# Refining a helical minibinder against a RelE family toxin

The starting design is a 76-residue helical minibinder that lays its second helix across a RelE family protein, the toxin component of a toxin-antitoxin system. All structures and binding effects here come from computation, not experiment.

Target sequence: MDTPYVIEIEPEVRLWLMNLPYNDFLVVEHVAELLRARPTTLGEPYSRHLGDGVRELRFSLGRRGGATRIPYWLAPGRRIVLLTVFRKTRRRETAEVARAKRAKVLCQTEHPPAHDVYTRTADEEKEKR

Starting design: MEELLKKIEKYEKKAEKLIEKSKGNEDAEDRFTQFLLKLMVLEKLLKKSNGDKEKIKKIENEYNEVKYQTDELEKQ

Structure prediction before any mutation:
């Protein structure tokens, strides 16, 4: 119970984070800290259930307020796995939810709990140029 | 520094209320949540500033921008 959860980041999300403007990255970092502090209980407005054990982080980025979603799941071994990332649009939402659920299934079969787990996104990876 | 912190905290509470009032309007809820998250980041940065006047000035400028955006969206 006292062991903290560790955030793991799939390659798609890692690449996306590396390309964020600095101010947007700080927002994402903060919402990730909210999730790590309350992994099982984080709820609206920051998180929503998508079904099949998949949840999503919910926030907007940029001056125009682009709605961004990061599906995730709470994997065995107190791991929070960030699966995919997308900008919310009406046309893409259903497909993106399905893609996230497939990503979870693949994660379960390809990536058992790792012994070299990443604890957080490195600060240098947060900065954009 | 203490005065700016109180302003940020005041607008965090305002944004929280605006989020609650905007339930059922996902676009507004998302935008007010963005503003709240930005204010939370500014609070963290202000507490880490250790009195650095240049950092505090930048934080104050960003606060004013977020306040302006929050007020403008509230009018809609």
């Amino acid at each position: 119970m006292d062991t903290p959860y560790v955030i793991e980041i799939e390659p798609e999300v890692r690449l996306w984070l590396m390309n964020l403007p600095y101010n947007d990255f700080l927002v994402v970092e903060h919402v990730a800290e909210l999730l790590r502090a309350r992994p099982t209980t984080l709820g609206e407005p920051y998180s929503r259930h998508l079904g099949d054990g998949v949840r999503e982080l919910r926030f907007s980025l940029g001056r125009r307020g682009g709605a961004t979603r990061i599906p995730y799941w709470l994997a065995p071994g107190r791991r929070i796995v960030l699966l995919t990332v997308f900008r919310k649009t009406r046309r893409r939402e259903t497909a993106e939810v399905a893609r996230a659920k497939r990503a979870k299934v693949l994660c379960q079969t390809e990536h058992p709990p790792a012994h070299d787990v990443y604890t957080r996104t490195a600060d240098e990876e947060k900065e954009k140029r | 520094m203490e005065e700016l912190l109180k302003k940020i905290e005041k607008y965090e509470k305002k944004a929280e209320k605006l989020i609650e009032k905007s339930k059922g309007n996902e676009d507004a809820e998302d935008r007010f949540t963005q503003f709240l998250l930005k204010l939370m980041v500014l609070e963290k940065l202000l507490k880490k500033s250790n009195g650095d006047k240049e950092k505090i000035k930048k934080i104050e400028n960003e606060y004013n921008e977020v306040k302006y955006q929050t007020d403008e969206l509230e009018k809609q």

Near the beginning of helix 2, binder E26 and D30 form salt bridges with a basic patch made of target R48, R58, R69 and K88. Binder R31 and Q34 hydrogen-bond to the backbone of a target loop at R63 and G62. Binder I19 and T33 rest on target P45, while binder L37, M40 and V41 cover target L26, V27, H30 and Y46. Each candidate is built on the running best and compared with it. Residues belong to the binder unless marked as the target's.

## V41I

V41, in helix 2, rests against target L26 and H30. Substituting isoleucine is predicted to be severely damaging. I41 also reaches target V27, but L37 loses its contact with that residue. The extra methyl group may crowd an already snug fit, and valine stays.

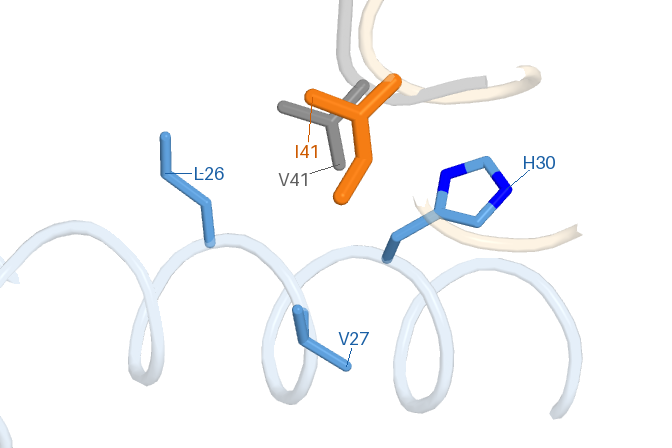
V41I beside target L26, V27 and H30, with the old side chain in gray, the new one in orange and target residues in blue. Each close-up shows one of several predicted models, with close polar atoms joined by dashes; only those that persist from model to model count as bonds in the text.

## K23R

K23 lies in a binder loop and has no lasting contact with the target. The arginine candidate is predicted to bind more tightly and becomes the running best. R23 only grazes target E44 and P45. Its longer reach toward the glutamate may help, though the contact is thin evidence.

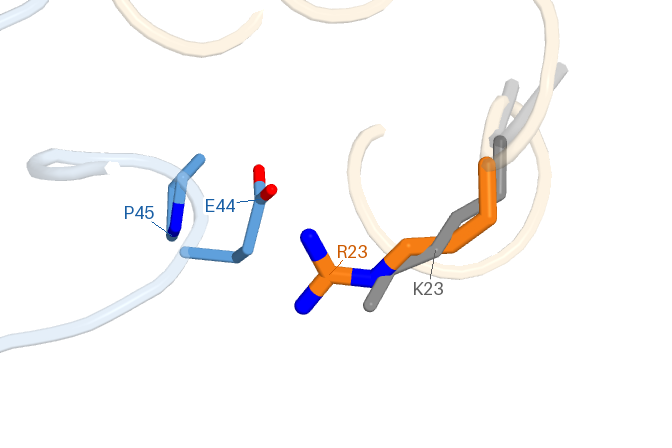
K23R with target E44 and P45.

## D30E

D30, in helix 2, pairs with target R58 and R69. Lengthening it to glutamate is expected to reduce affinity sharply, so aspartate stays. The candidate cannot be placed reliably on the target. Since the charge is unchanged, side-chain length probably matters here.

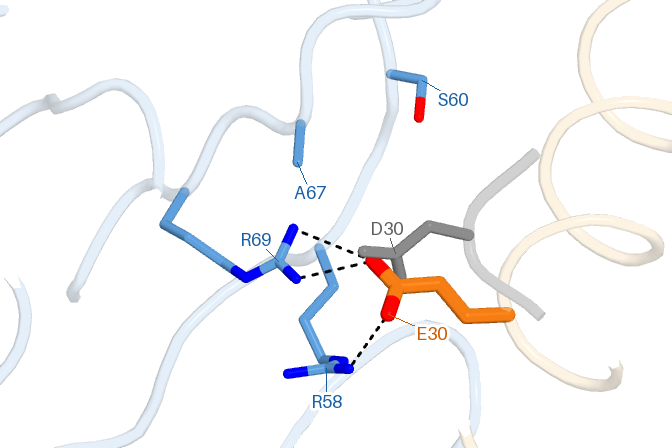
D30E with target R58, S60, A67 and R69.

## K38Q, L39N and M40Q

Among these helix 2 neighbours, K38 brushes target V27 and G62, L39 has no consistent partner, and M40 leans on target H30. Together the substitutions are predicted to be advantageous, and all three carry forward. Q40 still leans on target H30 and adds a hydrogen bond to it, while L37 gains target V31. Q38 only skims target V27, and N39 remains free. An amide plausibly suits the histidine, but no single substitution can be credited.

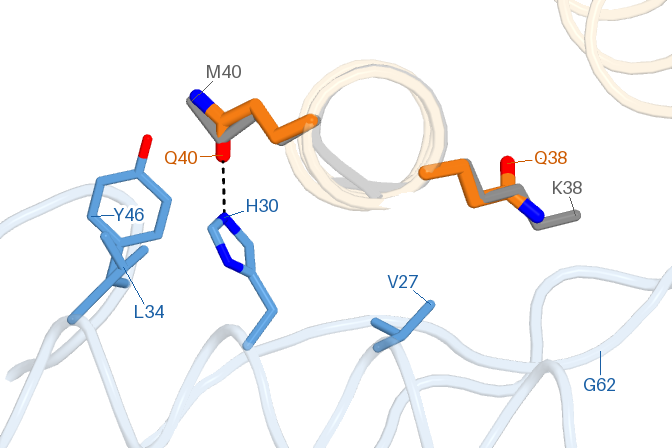
M40Q and K38Q with target V27, H30, L34, Y46 and G62.

## E54K

E54, in helix 3, makes no sustained target contact. Reversing its charge is predicted to be tolerated, with no gain, and is not kept. K54 also stays clear of the target, which likely explains the indifference, although E29 loses a contact with target P45.

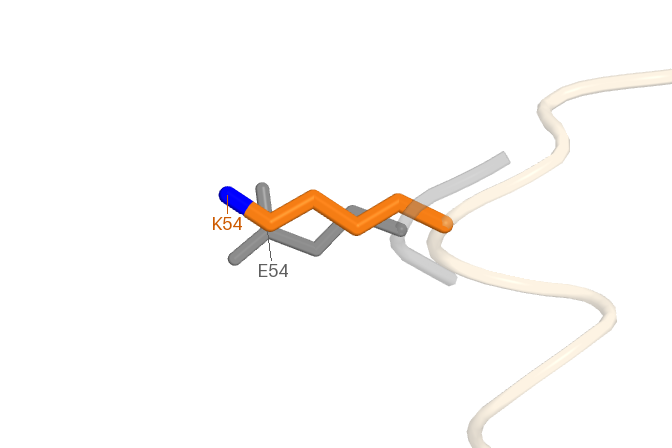
E54K, with no target residue near enough to draw.

## Q34E

Q34, midway along helix 2, lies against target S60 and L61 and hydrogen-bonds to the backbone of target G62. With glutamate, the design is expected to be a much weaker binder and is dropped. E34 keeps only target S60, while E29 loses target P45 and T33 loses target Y46. Glutamate has nearly the shape of glutamine but lacks its hydrogen-bond donor, which the loop backbone probably needs.

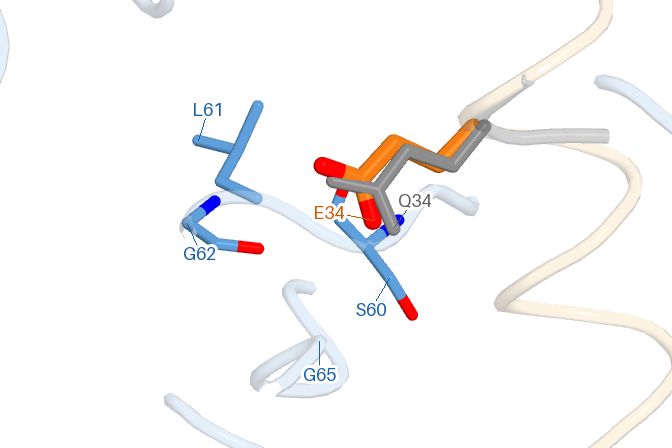
Q34E with target S60, L61, G62 and G65.

## R31N

R31, in helix 2, hydrogen-bonds to the backbone of target R63 and lies along target G65. The asparagine candidate underperforms in silico and is set aside. N31 just reaches target G65 and appears too short for the backbone bond. Contacts gained elsewhere, including salt bridges from E29 to target R48 and from D30 to target R58, evidently do not compensate.

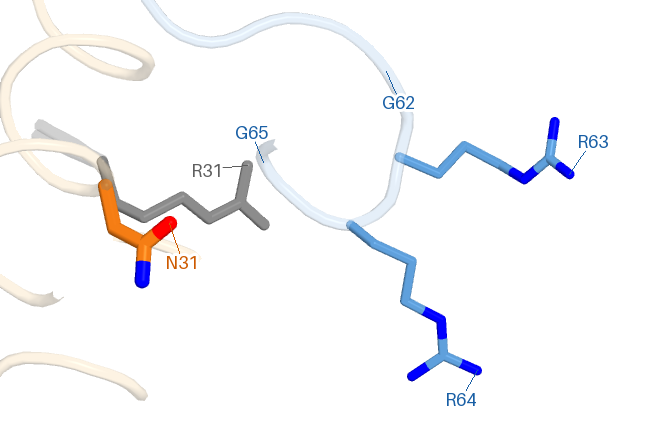
R31N with target G62, R63, R64 and G65.

## R31E

Here glutamate replaces the same arginine, the partner of target R63 and G65. The candidate is predicted to bind more weakly, so R31 remains. E31 finds no stable partner, and Q34 loses target L61 amid other shifts along the helix. Both a neutral and an acidic replacement do harm, which suggests that losing the hold on the loop is the shared cause.

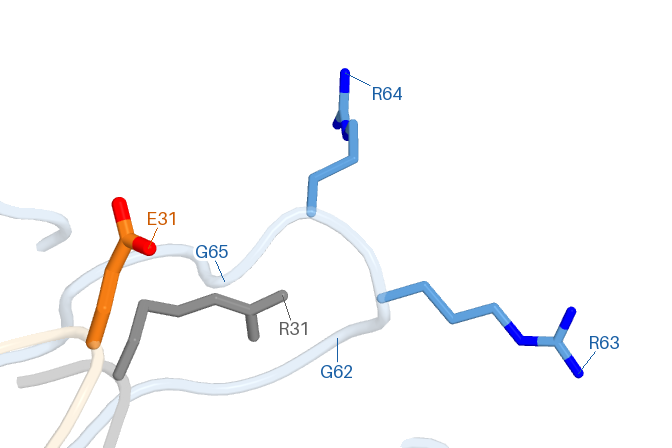
R31E with target G62, R63, R64 and G65.

## Q69M

Q69, in helix 3, has only a glancing contact with target R63. Methionine is expected to leave affinity about the same and is not adopted. M69 is equally peripheral, and a new hydrogen bond from E62 to target N23 brings no evident net benefit.

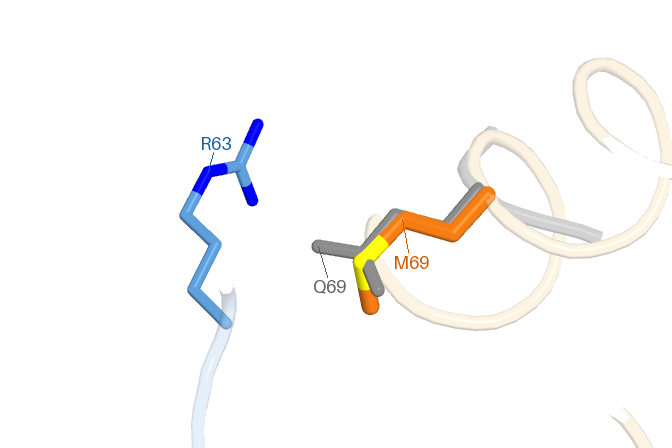
Q69M with target R63.

## R23K

R23 sits in the binder loop at the edge of target E44, and this substitution restores the original lysine. The reversal is predicted to be tolerated, with no advantage, so the running best keeps arginine. K23 has no lasting target contact. The earlier benefit of arginine may therefore be marginal or depend on the surrounding sequence.

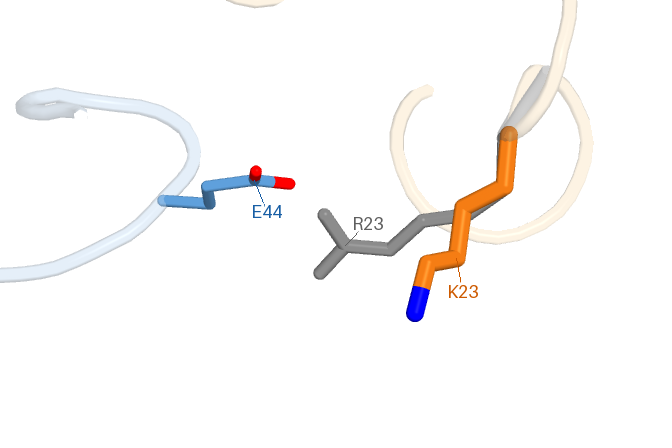
R23K with target E44.

## E26D

E26, early in helix 2, forms salt bridges with target R58, R69 and K88. The shorter aspartate performs about equally in silico, and glutamate is retained. D26 reaches only target K88. Negative charge near the basic patch may be enough here, without every individual pairing.

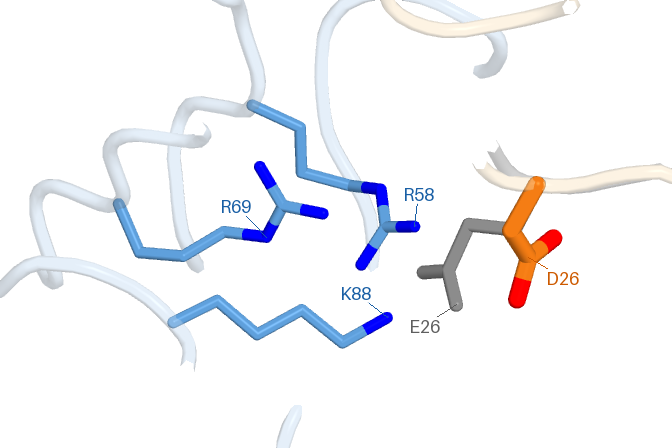
E26D with target R58, R69 and K88.

## E62T

E62, in helix 3, lightly touches target N23. Threonine is predicted to be neutral, leaving the running best unchanged. T62 loses that touch, while Q69 gains a hydrogen bond to the backbone of target R63. These fringe contacts from helix 3 seem to matter little.

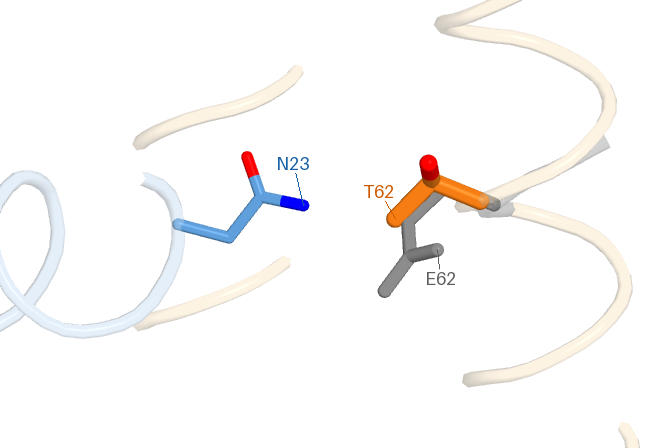
E62T with target N23.

## D30W

In the running best, D30 is paired with target R69. Tryptophan is predicted to be highly damaging and is discarded. No dependable binding arrangement emerges, so its contacts are unknown. The indole removes the charge and is probably too bulky for a site that also disfavors glutamate.

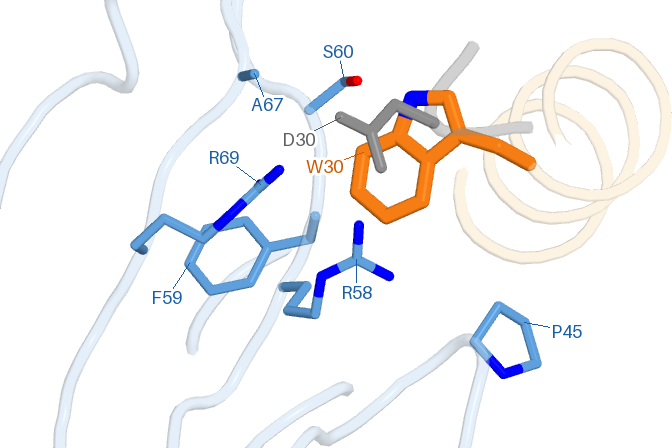
D30W with target P45, R58, F59, S60, A67 and R69.

## E29Y

E29, in helix 2, touches target P45 but holds its negative charge close to target E44. Tyrosine is expected to enhance affinity, and this candidate becomes the running best. Y29 keeps the proline contact and hydrogen-bonds to target E44, likely turning a repulsion into an attraction. Elsewhere, D30 regains target R58, L36 meets target Y46 and L37 meets target F59, while T33 loses target Y46 and Q34 loses target L61.

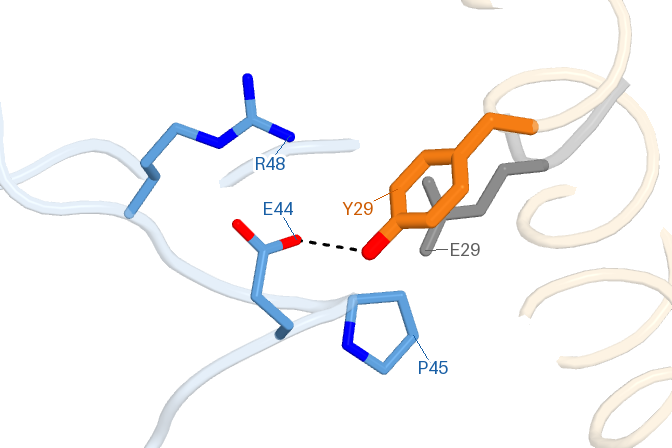
E29Y with target E44, P45 and R48.

## D30A

D30 now bridges to both target R58 and R69. Trimming it to alanine is expected to give a weaker binder, so aspartate stays. A30 merely brushes target S60, and L36, L37 and Q40 each lose a contact. The penalty is smaller than with glutamate or tryptophan, perhaps because alanine forfeits the salt bridges without crowding the site.

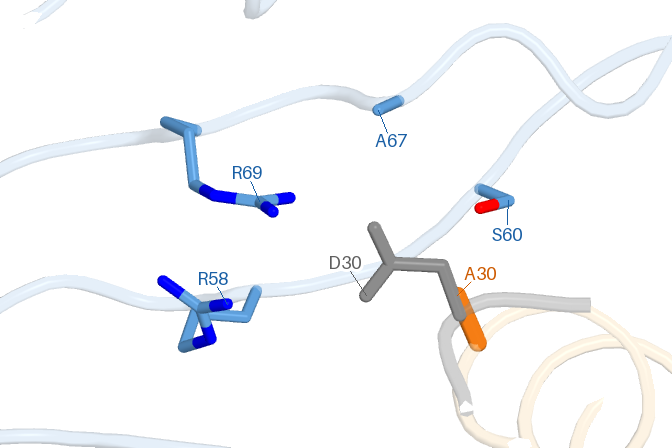
D30A with target R58, S60, A67 and R69.

## Y29Q, Q40D and K58E

Y29 engages target E44 and P45, Q40 hydrogen-bonds to target H30 and Y46, and K58 in helix 3 has no regular partner. The combination is predicted to bind far more weakly and is not kept. Q29 loses both contacts, D40 keeps target H30 but not target Y46, and E58 stays free. L36 and L37 also lose their respective contacts with target Y46 and F59. The helix 2 losses are the likely cause, though their shares cannot be separated.

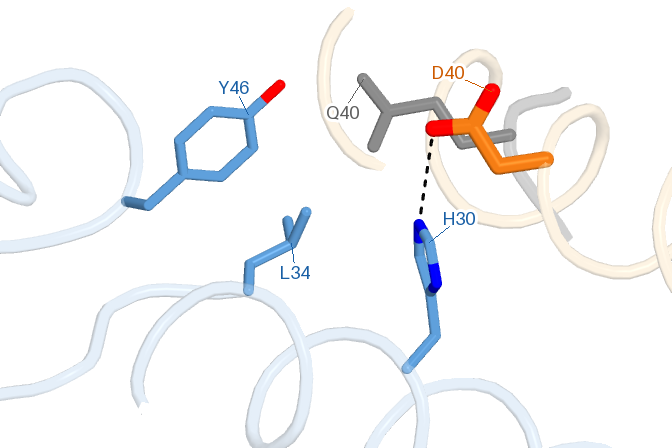
Q40D with target H30, L34 and Y46.

## Y29V, L45F and K48N

Y29 contacts target E44 and P45, while farther along helix 2, L45 skims target L26 and K48 has no consistent partner. The set is predicted to be tolerated but does not replace the running best. V29 only grazes target P45, F45 settles against target L26, and N48 stays free. D30 trades its salt bridge with target R58 for a backbone hydrogen bond with target S60. Gains may offset losses, so valine alone is not shown to be harmless.

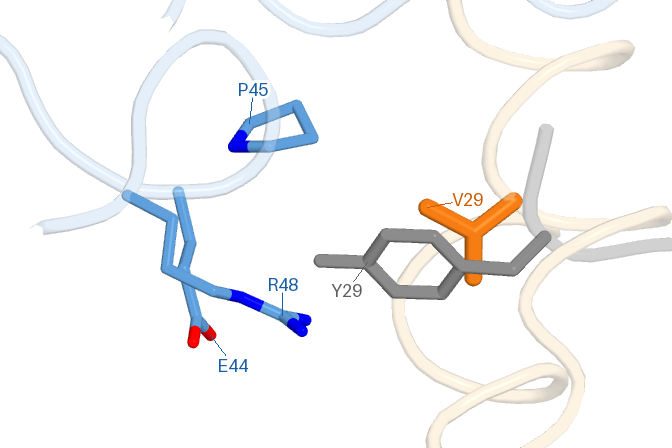
Y29V with target E44, P45 and R48.

## Y29S, T33F and Q34H

In helix 2, Y29 and T33 both rest on target P45, Y29 bonds to target E44, and Q34 engages target S60 and G62. This candidate underperforms in silico and is dropped. F33 spreads over target P45, Y46, R58 and F59, and H34 bonds to the backbone of target S60 and G62. However, S29 loses contact and R31 releases the target loop, losses that may outweigh the added packing.

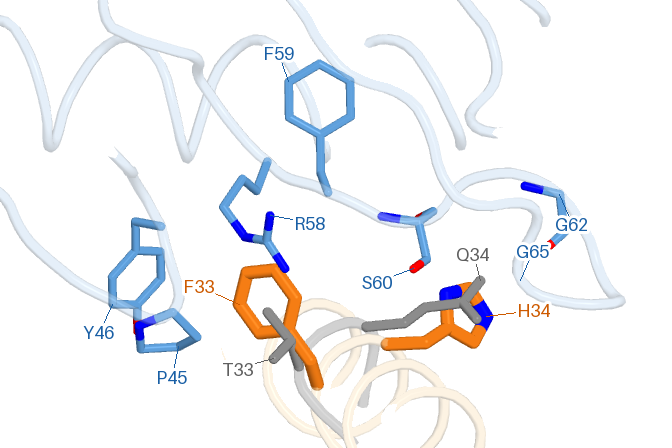
Q34H and T33F with target P45, Y46, R58, F59, S60, G62 and G65.

## Y29F, Q34F and Q40F

All three original side chains make hydrogen bonds: Y29 to target E44, Q34 to the backbone of target G62, and Q40 to target H30 and Y46. Replacing them with phenylalanine is expected to reduce affinity greatly, and the running best stands. F29 lies against target E44 and P45, F34 against target S60 and F40 against target H30, but the hydrogen bonds vanish, as does R31's hold on the loop. Nonpolar contact apparently cannot replace them, even with new salt bridges from R23 to target E44 and from K44 to target E29.

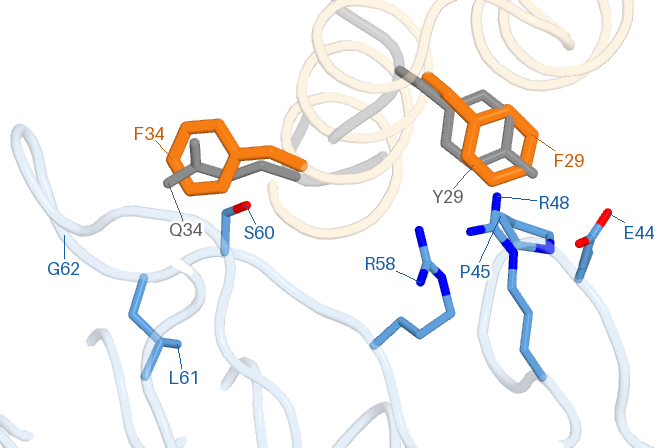
Q34F and Y29F with target E44, P45, R48, R58, S60, L61 and G62.

## The final design: K23R, E29Y, K38Q, L39N and M40Q

The overall best is the E29Y candidate, which also carries K23R, K38Q, L39N and M40Q. It is predicted to bind much more tightly than the starting design, and its interface is modelled with confidence.

Final design: MEELLKKIEKYEKKAEKLIEKSRGNEDAYDRFTQFLLQNQVLEKLLKKSNGDKEKIKKIENEYNEVKYQTDELEKQ

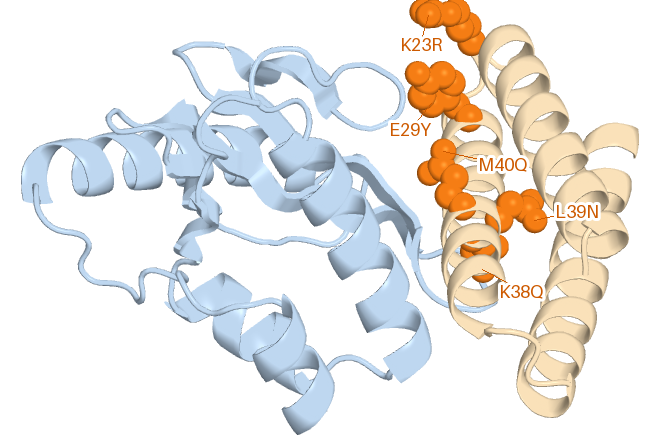
The whole final complex, with the target in pale blue, the binder in pale orange and side chains that differ from the start as orange spheres.

## What this target wants from a binder

The predictions favor an interface carried by helix 2, with acidic residues facing target R58, R69 and K88. Position 30 prefers aspartate over every replacement tried, whereas position 26 accepts either acid. Beside target E44 and P45, tyrosine at position 29 is favored over glutamate. The target loop from G62 to G65 is best served by long hydrogen-bond donors, as R31 and Q34 provide.

Farther along, the favored design places L36, L37 and a compact V41 against target L26, V27, H30, Y46 and F59. Polar Q40 and K44 hydrogen-bond to target H30, although Q40 is never tested alone. I19 and T33 add packing on target P45, while the helix 3 positions changed singly make little difference.

The predictions argue against lengthening or neutralizing D30, enlarging V41 to isoleucine, shortening R31, putting an acid at position 31 or 34, and exchanging several hydrogen-bonding side chains for nonpolar rings at once.